A binder for this site on the SMI1/KNR4 family protein from Capnocytophaga canimorsus faced a problem of mixed chemistry. Aromatic and aliphatic side chains lay among acids and lysines, many of them on loops, so the greasy groups had to be covered without leaving the charges beside them stranded.

The target sequence was: MVVFINQSKSLETKDILEIEQKLSVEIPKYLKEFYLFTNGGEIKDDKCIFIDKNGNDYNIKTFLPMKYRRFEDDILFEELTIHFISKKLLQSNFLVFAIDWGGFPFCYNVDDDAIYFYDLDIGNVLFLANSIREFLMNITTEEEAF

The starting design, a 76-residue minibinder, was: QEAPFDELLEAFRELKDSRLDATEFARQRRYLRHEFKEAAREYGFTRGQVERIEAIQEPAFKRFFRLVRQEVEEEQ

Folding the sequences together gives this model.
Amino acid sequence: MVVFINQSKSLETKDILEIEQKLSVEIPKYLKEFYLFTNGGEIKDDKCIFIDKNGNDYNIKTFLPMKYRRFEDDILFEELTIHFISKKLLQSNFLVFAIDWGGFPFCYNVDDDAIYFYDLDIGNVLFLANSIREFLMNITTEEEAF
Amino acid sequence: QEAPFDELLEAFRELKDSRLDATEFARQRRYLRHEFKEAAREYGFTRGQVERIEAIQEPAFKRFFRLVRQEVEEEQ
């Protein structure tokens, strides 16, 4: 069972509206519901691996909070989203909701509701899942040995 | 021989003190983490060796956040 820890202050619907205005995009229903449930955080035990349909694994470090920082140096969902768009690394239809241990972003595409990983080494997005629900369902929390 | 561990430890230390921008820092950090995972399995790093490298990774990861915020603020 997936349990989130280190989440930020809970959001209200009005807070998400503020973020939509900053990003000039409507945040899709299921992503909005996710953030109202948990404003960012990490999956307990820090052994969070998404496995795609080809068997490639992706370590997830943290889910980025909206509006409220968890600690002084924290980065927000809207800040990293703006960063990648302003750097012309992502098109404006992508929202960055999580990152791996290097800082590579997991992205929500508002045009198709699918989940992508932006691979900075390739310079393009890689398809991961058809929905945020599918993405979360394919995260393993089992311990992996080094 | 502990050369693979010592090389990785030094690489993480050099990255932590580097002058890279946020994008290049992220690329190098992901590369080193992948190398660490592979070497730890291949050479059988001890728990103590793993803990030493992990102790450097968290401060370096928070540095990525500071680099991004600094770059965003400079663009404003």

Every structure and binding outcome here was computed, and none was measured.

The binder used two helices. Helix 2 lay against target W101 and F104 and offered arginines to nearby aspartates. Helix 3 ran past the target loop from F71 to I75 and on to target H83. Both helices met the target's last residue, F146.

The first variant carried R27Y in helix 2 and K62Q in helix 3, and it was predicted to underperform the starting design. Binder R27 had rested on target F104 and L120 and formed a salt bridge with D121, while binder K62 had leaned on target F71. The variant could not be placed reliably, so its contacts were unknown. Removing positive charge near an acidic surface may have hurt, but neither swap could be blamed individually.

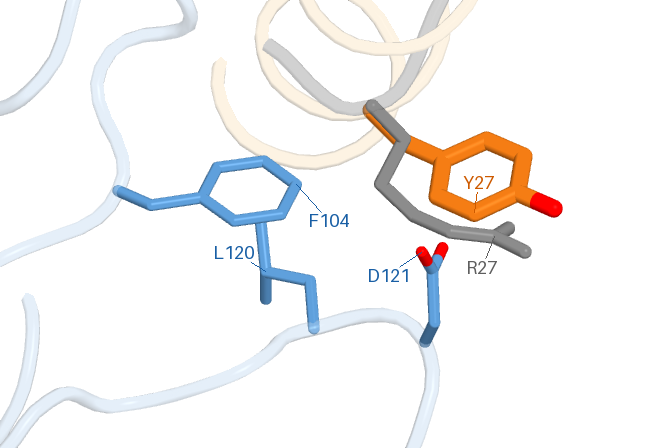
R27Y is shown beside target F104, L120 and D121, with the old side chain gray, the new one orange and target residues blue. Dashes in these pictures mark polar contacts in a single prediction; the text goes by what most predictions agree on, which may be fewer bonds.

All told, the E54Q variant was expected to bind more weakly than the start. Binder E54, on helix 3, had only grazed target F146, and no dependable arrangement emerged for the neutral amide. So faint a contact did not explain the loss.

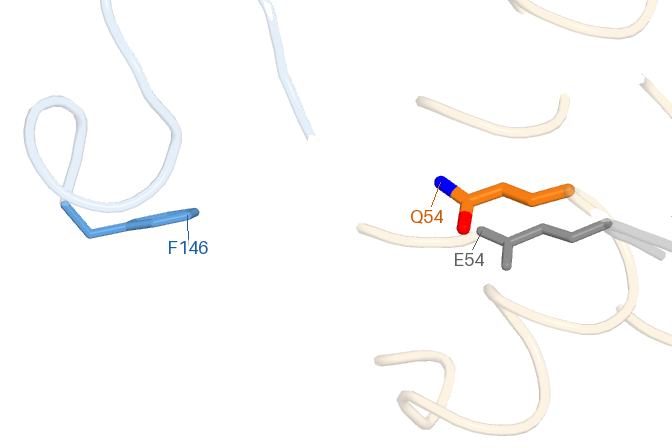
E54Q is shown beside target F146.

According to the prediction, the variant with R30H and R33F, both in helix 2, bound worse than the start. Binder R30 had paired with target D100 while lying across F104 and F117, and binder R33 had rested on target W101. The new binding geometry was uncertain. Histidine, shorter and mostly neutral, would be a poor partner for that aspartate, though either swap could have been responsible.

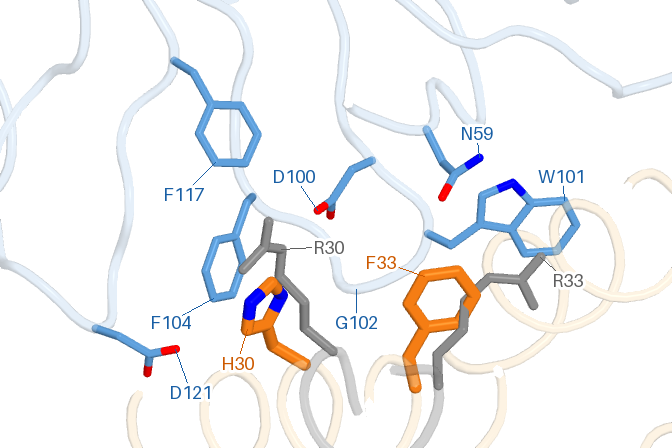
R30H and R33F are laid onto the earlier design's pose, near target D100, W101, F104 and F117.

In silico, F36A in helix 2 together with F65N in helix 3 raised the expected affinity. Binder A36 still touched target F146, and binder I53 and E54 now settled against it too. Binder F65 had covered target F71, D73, D74, I75 and I99, whereas N65 kept the I75 contact and hydrogen-bonded to the D73 backbone. Binder F61 lost touch with target W101. A small amide may have suited the acidic loop, and alanine may have made room around F146, but the credit could not be divided. Both swaps were carried forward in the best design so far.

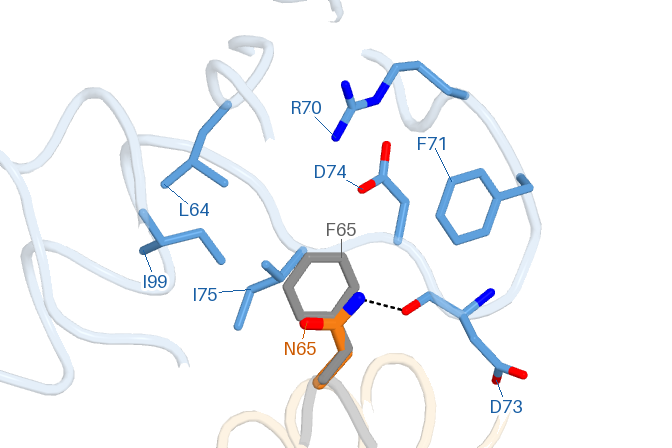
F65N is shown among target F71, D73, D74, I75 and I99.

Checked computationally on this new background, R27Q looked like a downgrade. On helix 2, glutamine stayed against target F104 and hydrogen-bonded to D121 and the L120 backbone, but the salt bridge to D121 was gone. Other contacts lapsed too, including the hydrogen bond from binder E75 to target S86. Neutral hydrogen bonds apparently did not replace what arginine had supplied.

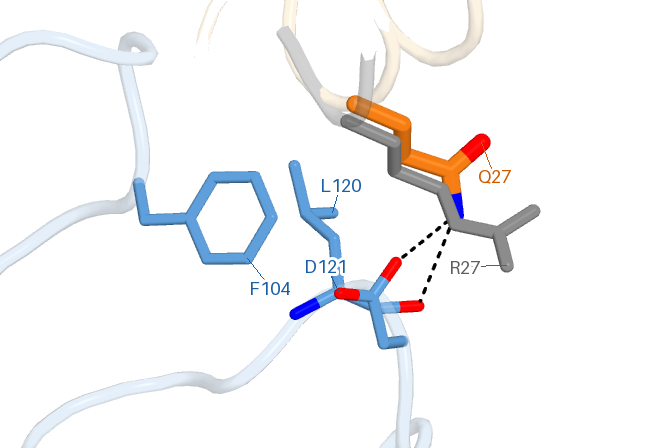
R27Q is shown with target F104, L120 and D121.

The predicted effect of K37N, in helix 2, was unfavorable. Binder K37 had lain against target F146, and the variant gave no trustworthy placement. Lysine has a long hydrocarbon stem that can cover an aromatic ring, a job the short, polar asparagine probably could not do.

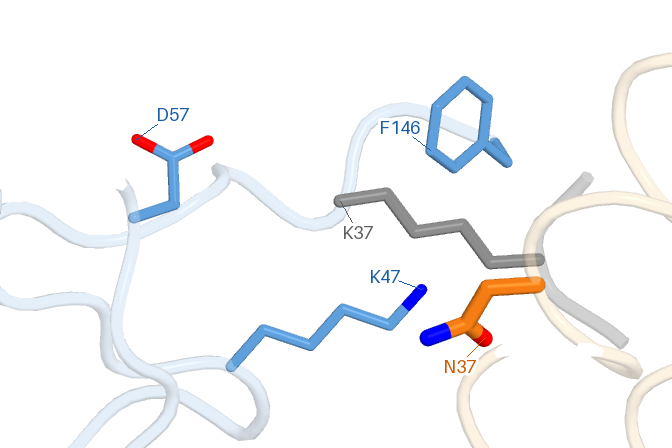
K37N is shown near target K47, D57 and F146.

The binder carrying F61I, in helix 3, was predicted to outperform the best design so far by a wide margin. Phenylalanine had touched target K61, T62 and I99, while isoleucine touched only I99. The gains appeared on helix 2, where binder R30 added a salt bridge to target D119 and contact with F117, and binder R33 hydrogen-bonded to the backbone of target F146. The smaller hydrophobic residue may have let the neighboring helix seat better, which is a reason to look beyond the swapped position. F61I was kept alongside F36A and F65N.

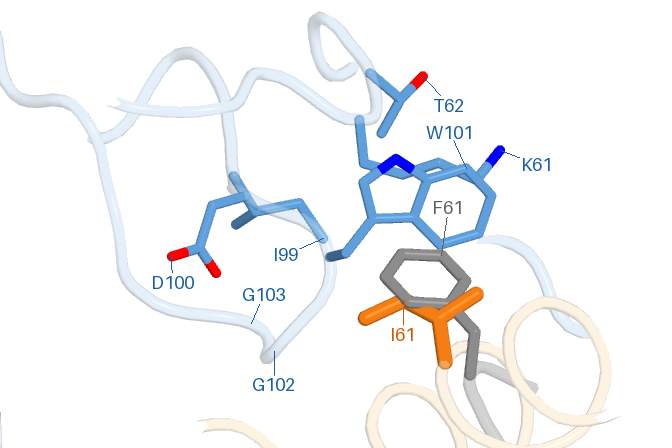
F61I is shown with target K61, T62, I99 and W101.

Overall, the variant combining R33F in helix 2 with E54R in helix 3 was computed to bind far more weakly. Binder F33 touched target N59, W101 and F146 but lacked arginine's hydrogen bond. Binder E54 had by now formed a salt bridge with target K47, and R54 put a positive charge beside that lysine, although it also hydrogen-bonded to the F146 backbone. Binder R30 lost target D119, and binder I61 lost target I99. Repulsion was a plausible cause, but the two swaps were confounded.

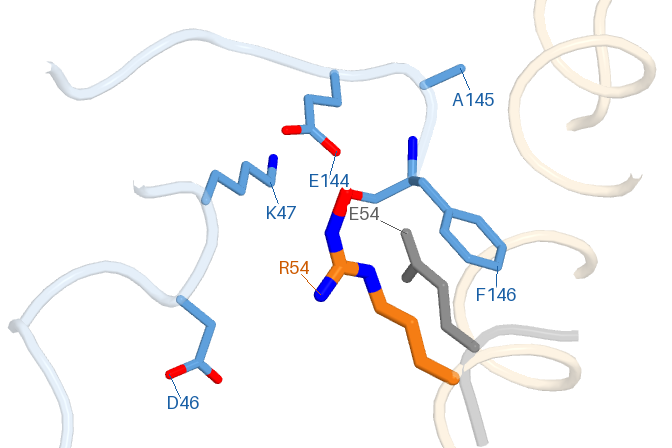
E54R is shown near target D46, K47, E144 and F146.

By prediction, the variant with T23V and R33F, both in helix 2, bound far worse than the best design so far. Binder T23 had only skimmed target H83, L89 and L120, whereas valine made firm contact with L120. Binder F33 again lacked the hydrogen bond to target F146, and the contacts with target D119 and I99 were lost as before. The added hydrophobic contact evidently did not compensate.

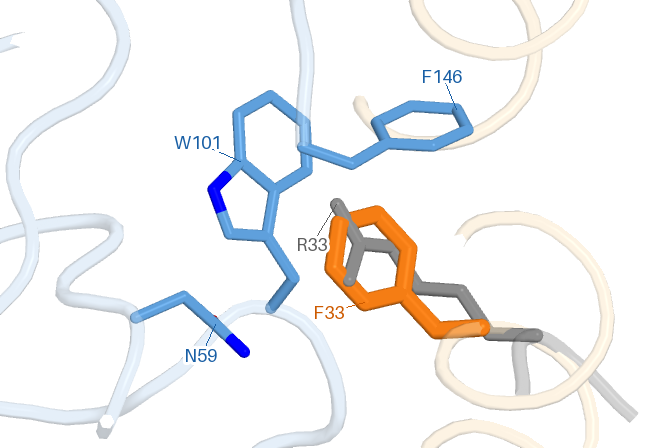
R33F is shown with target N59, W101 and F146.

In the model, the helix 2 swaps R27K and R33F lowered affinity. Binder K27 lay against target F104, L120 and D121 without forming arginine's salt bridge, so keeping the charge had not kept the interaction. Binder F33 gave up the backbone hydrogen bond, and the bridges from binder R30 to target D119 and from binder E54 to target K47 also broke. The share due to lysine was unclear.

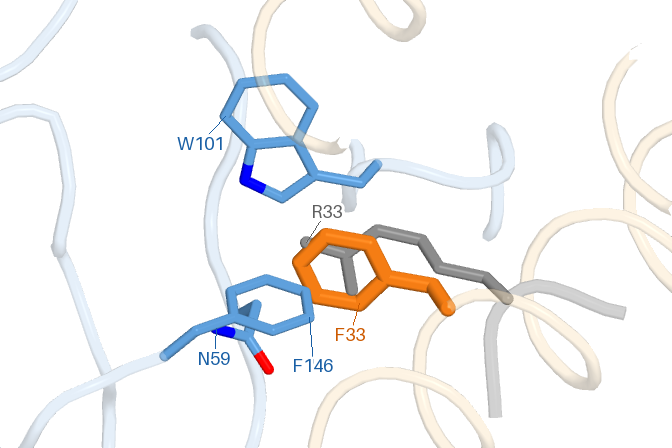
R33F, from the variant also carrying R27K, is shown beside target N59, W101 and F146.

Checked alone in silico, T23V looked like a large downgrade, and the binder had no reliable position on the target. Valine is about the size of threonine but has a methyl in place of the hydroxyl. That hydroxyl may have mattered to helix 2 or its hydration, but the faint contacts of binder T23 did not account for so large a loss.

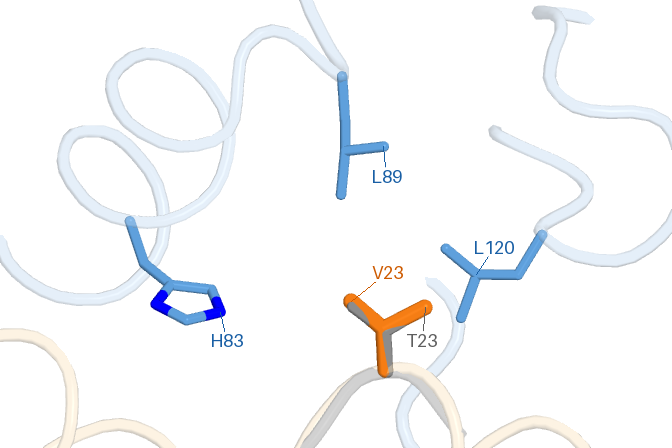
T23V is shown near target H83, L89 and L120.

On its own, R33F was predicted to be unfavorable. The ring touched target N59 and W101 but surrendered both the packing and the hydrogen bond that arginine had made with F146. Binder R30 again parted from target D119, and binder I61 from target I99. Arginine probably suited this spot because it could both lie against aromatic rings and donate a hydrogen bond.

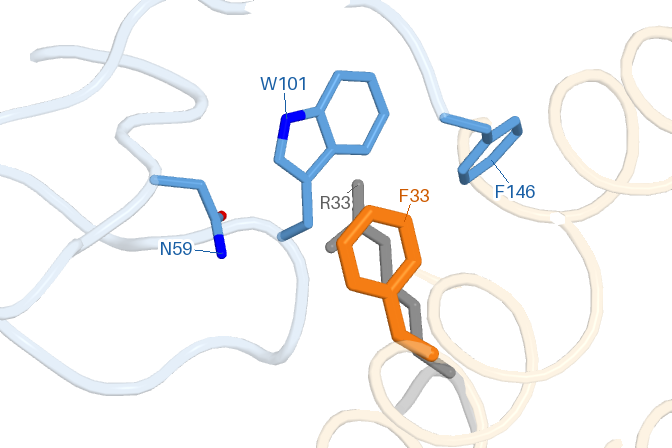
The single swap R33F is shown with target N59, W101 and F146.

The binder carrying I53L and E54R, neighbors in helix 3, fell far short of the best design so far in predicted binding. Both original residues had touched target F146, and the glutamate had paired with target K47. No credible complex emerged, so the effects of altered branching and reversed charge could not be separated.

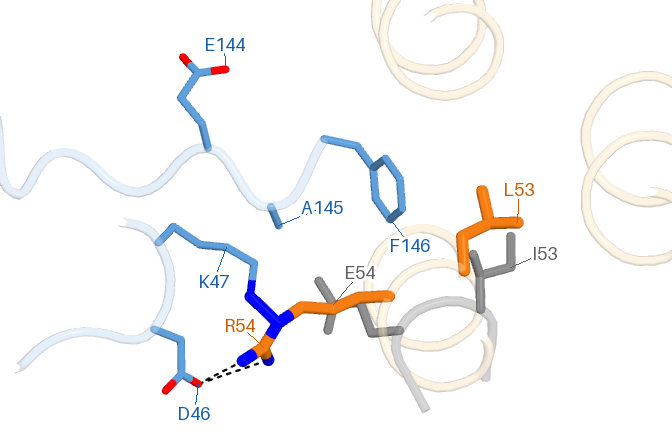
I53L and E54R are shown near target K47, E144, A145 and F146.

All told, the R29A variant was expected to bind more weakly. From helix 2, binder R29 had hydrogen-bonded to the backbone of target W101 and rested on G102. Alanine scarcely reached G102, and binder R30 lost its bridge to target D119. A new hydrogen bond from binder K37 to target N59 apparently did not make up the difference.

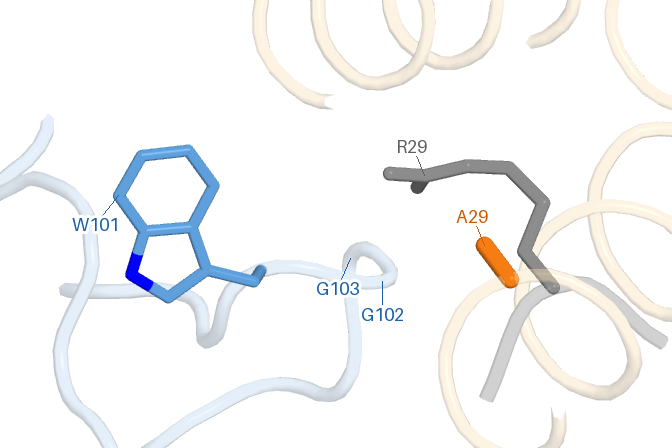
R29A is shown beside target W101, G102 and G103.

According to the prediction, the variant with E54R alone bound far worse than the best design so far. Its contacts could not be assigned with confidence, but this helix 3 swap was sufficient for a large loss. Replacing the partner of target K47 with a like charge was the likely cause. The earlier loss with neutral E54Q also fitted a preference for an acid, although the salt bridge had not been seen in the starting design.

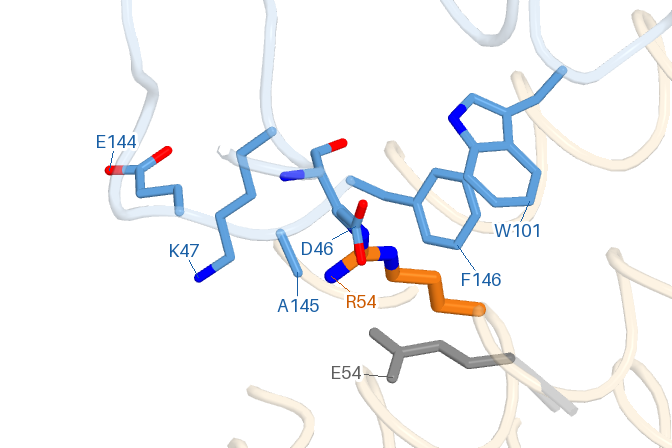
E54R is shown with target D46, K47, W101 and F146.

In silico, E58W sharply lowered the expected affinity. Binder E58, on helix 3, had formed a salt bridge with target K61, and the tryptophan variant could not be positioned with any certainty. The lost charge, the added bulk or both may have been responsible.

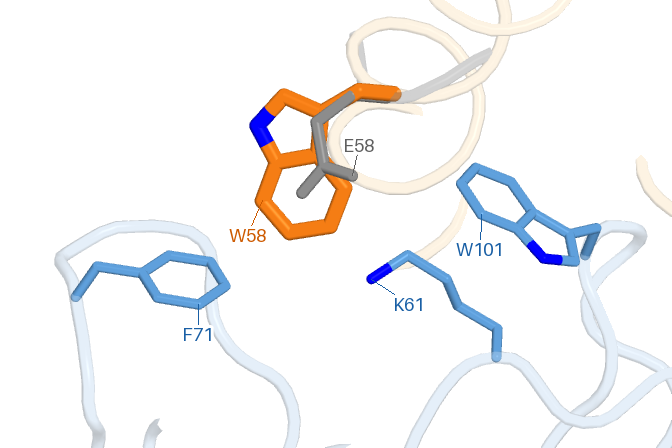
E58W is shown near target K61, F71 and W101.

The best design overall carried F36A, F61I and F65N, and it was predicted to bind far better than the start, with a confidently modelled interface. Its sequence was: QEAPFDELLEAFRELKDSRLDATEFARQRRYLRHEAKEAAREYGFTRGQVERIEAIQEPAIKRFNRLVRQEVEEEQ

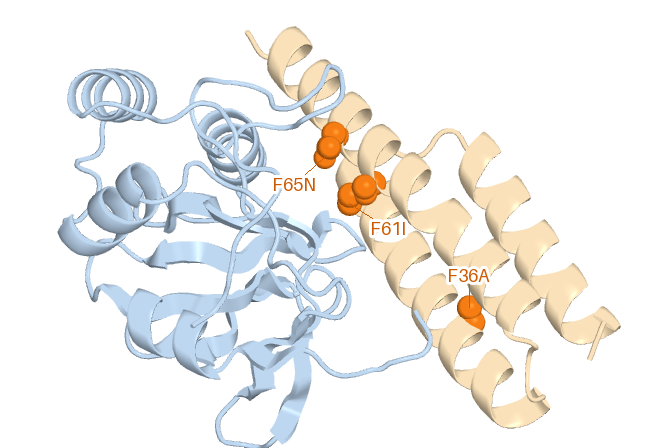
The whole final complex is shown with the target pale blue, the binder pale orange and the side chains changed by F36A, F61I and F65N as orange spheres.

On binder helix 2, the predictions favored a row of arginines: R27 for target D121, R29 for the W101 backbone, R30 for D100 and D119, and R33 for W101 and F146. They also favored the long lysine at binder position 37, against target F146, and threonine over valine at 23. On helix 3, they favored glutamates at 54 and 58, facing target K47 and K61. Binder F64, V68 and V72 covered the patch around target I75, L80 and H83, though those positions were never varied.

Smaller side chains were favored in place of three binder phenylalanines: isoleucine at 61 against target I99 and, as a pair, alanine at 36 beside target F146 with asparagine at 65 on the acidic loop. The changes to avoid, by these predictions, were shortening the helix 2 arginines, neutralizing or reversing the acids opposite the target's lysines, and putting an aromatic ring where a charged side chain had made a salt bridge or hydrogen bond.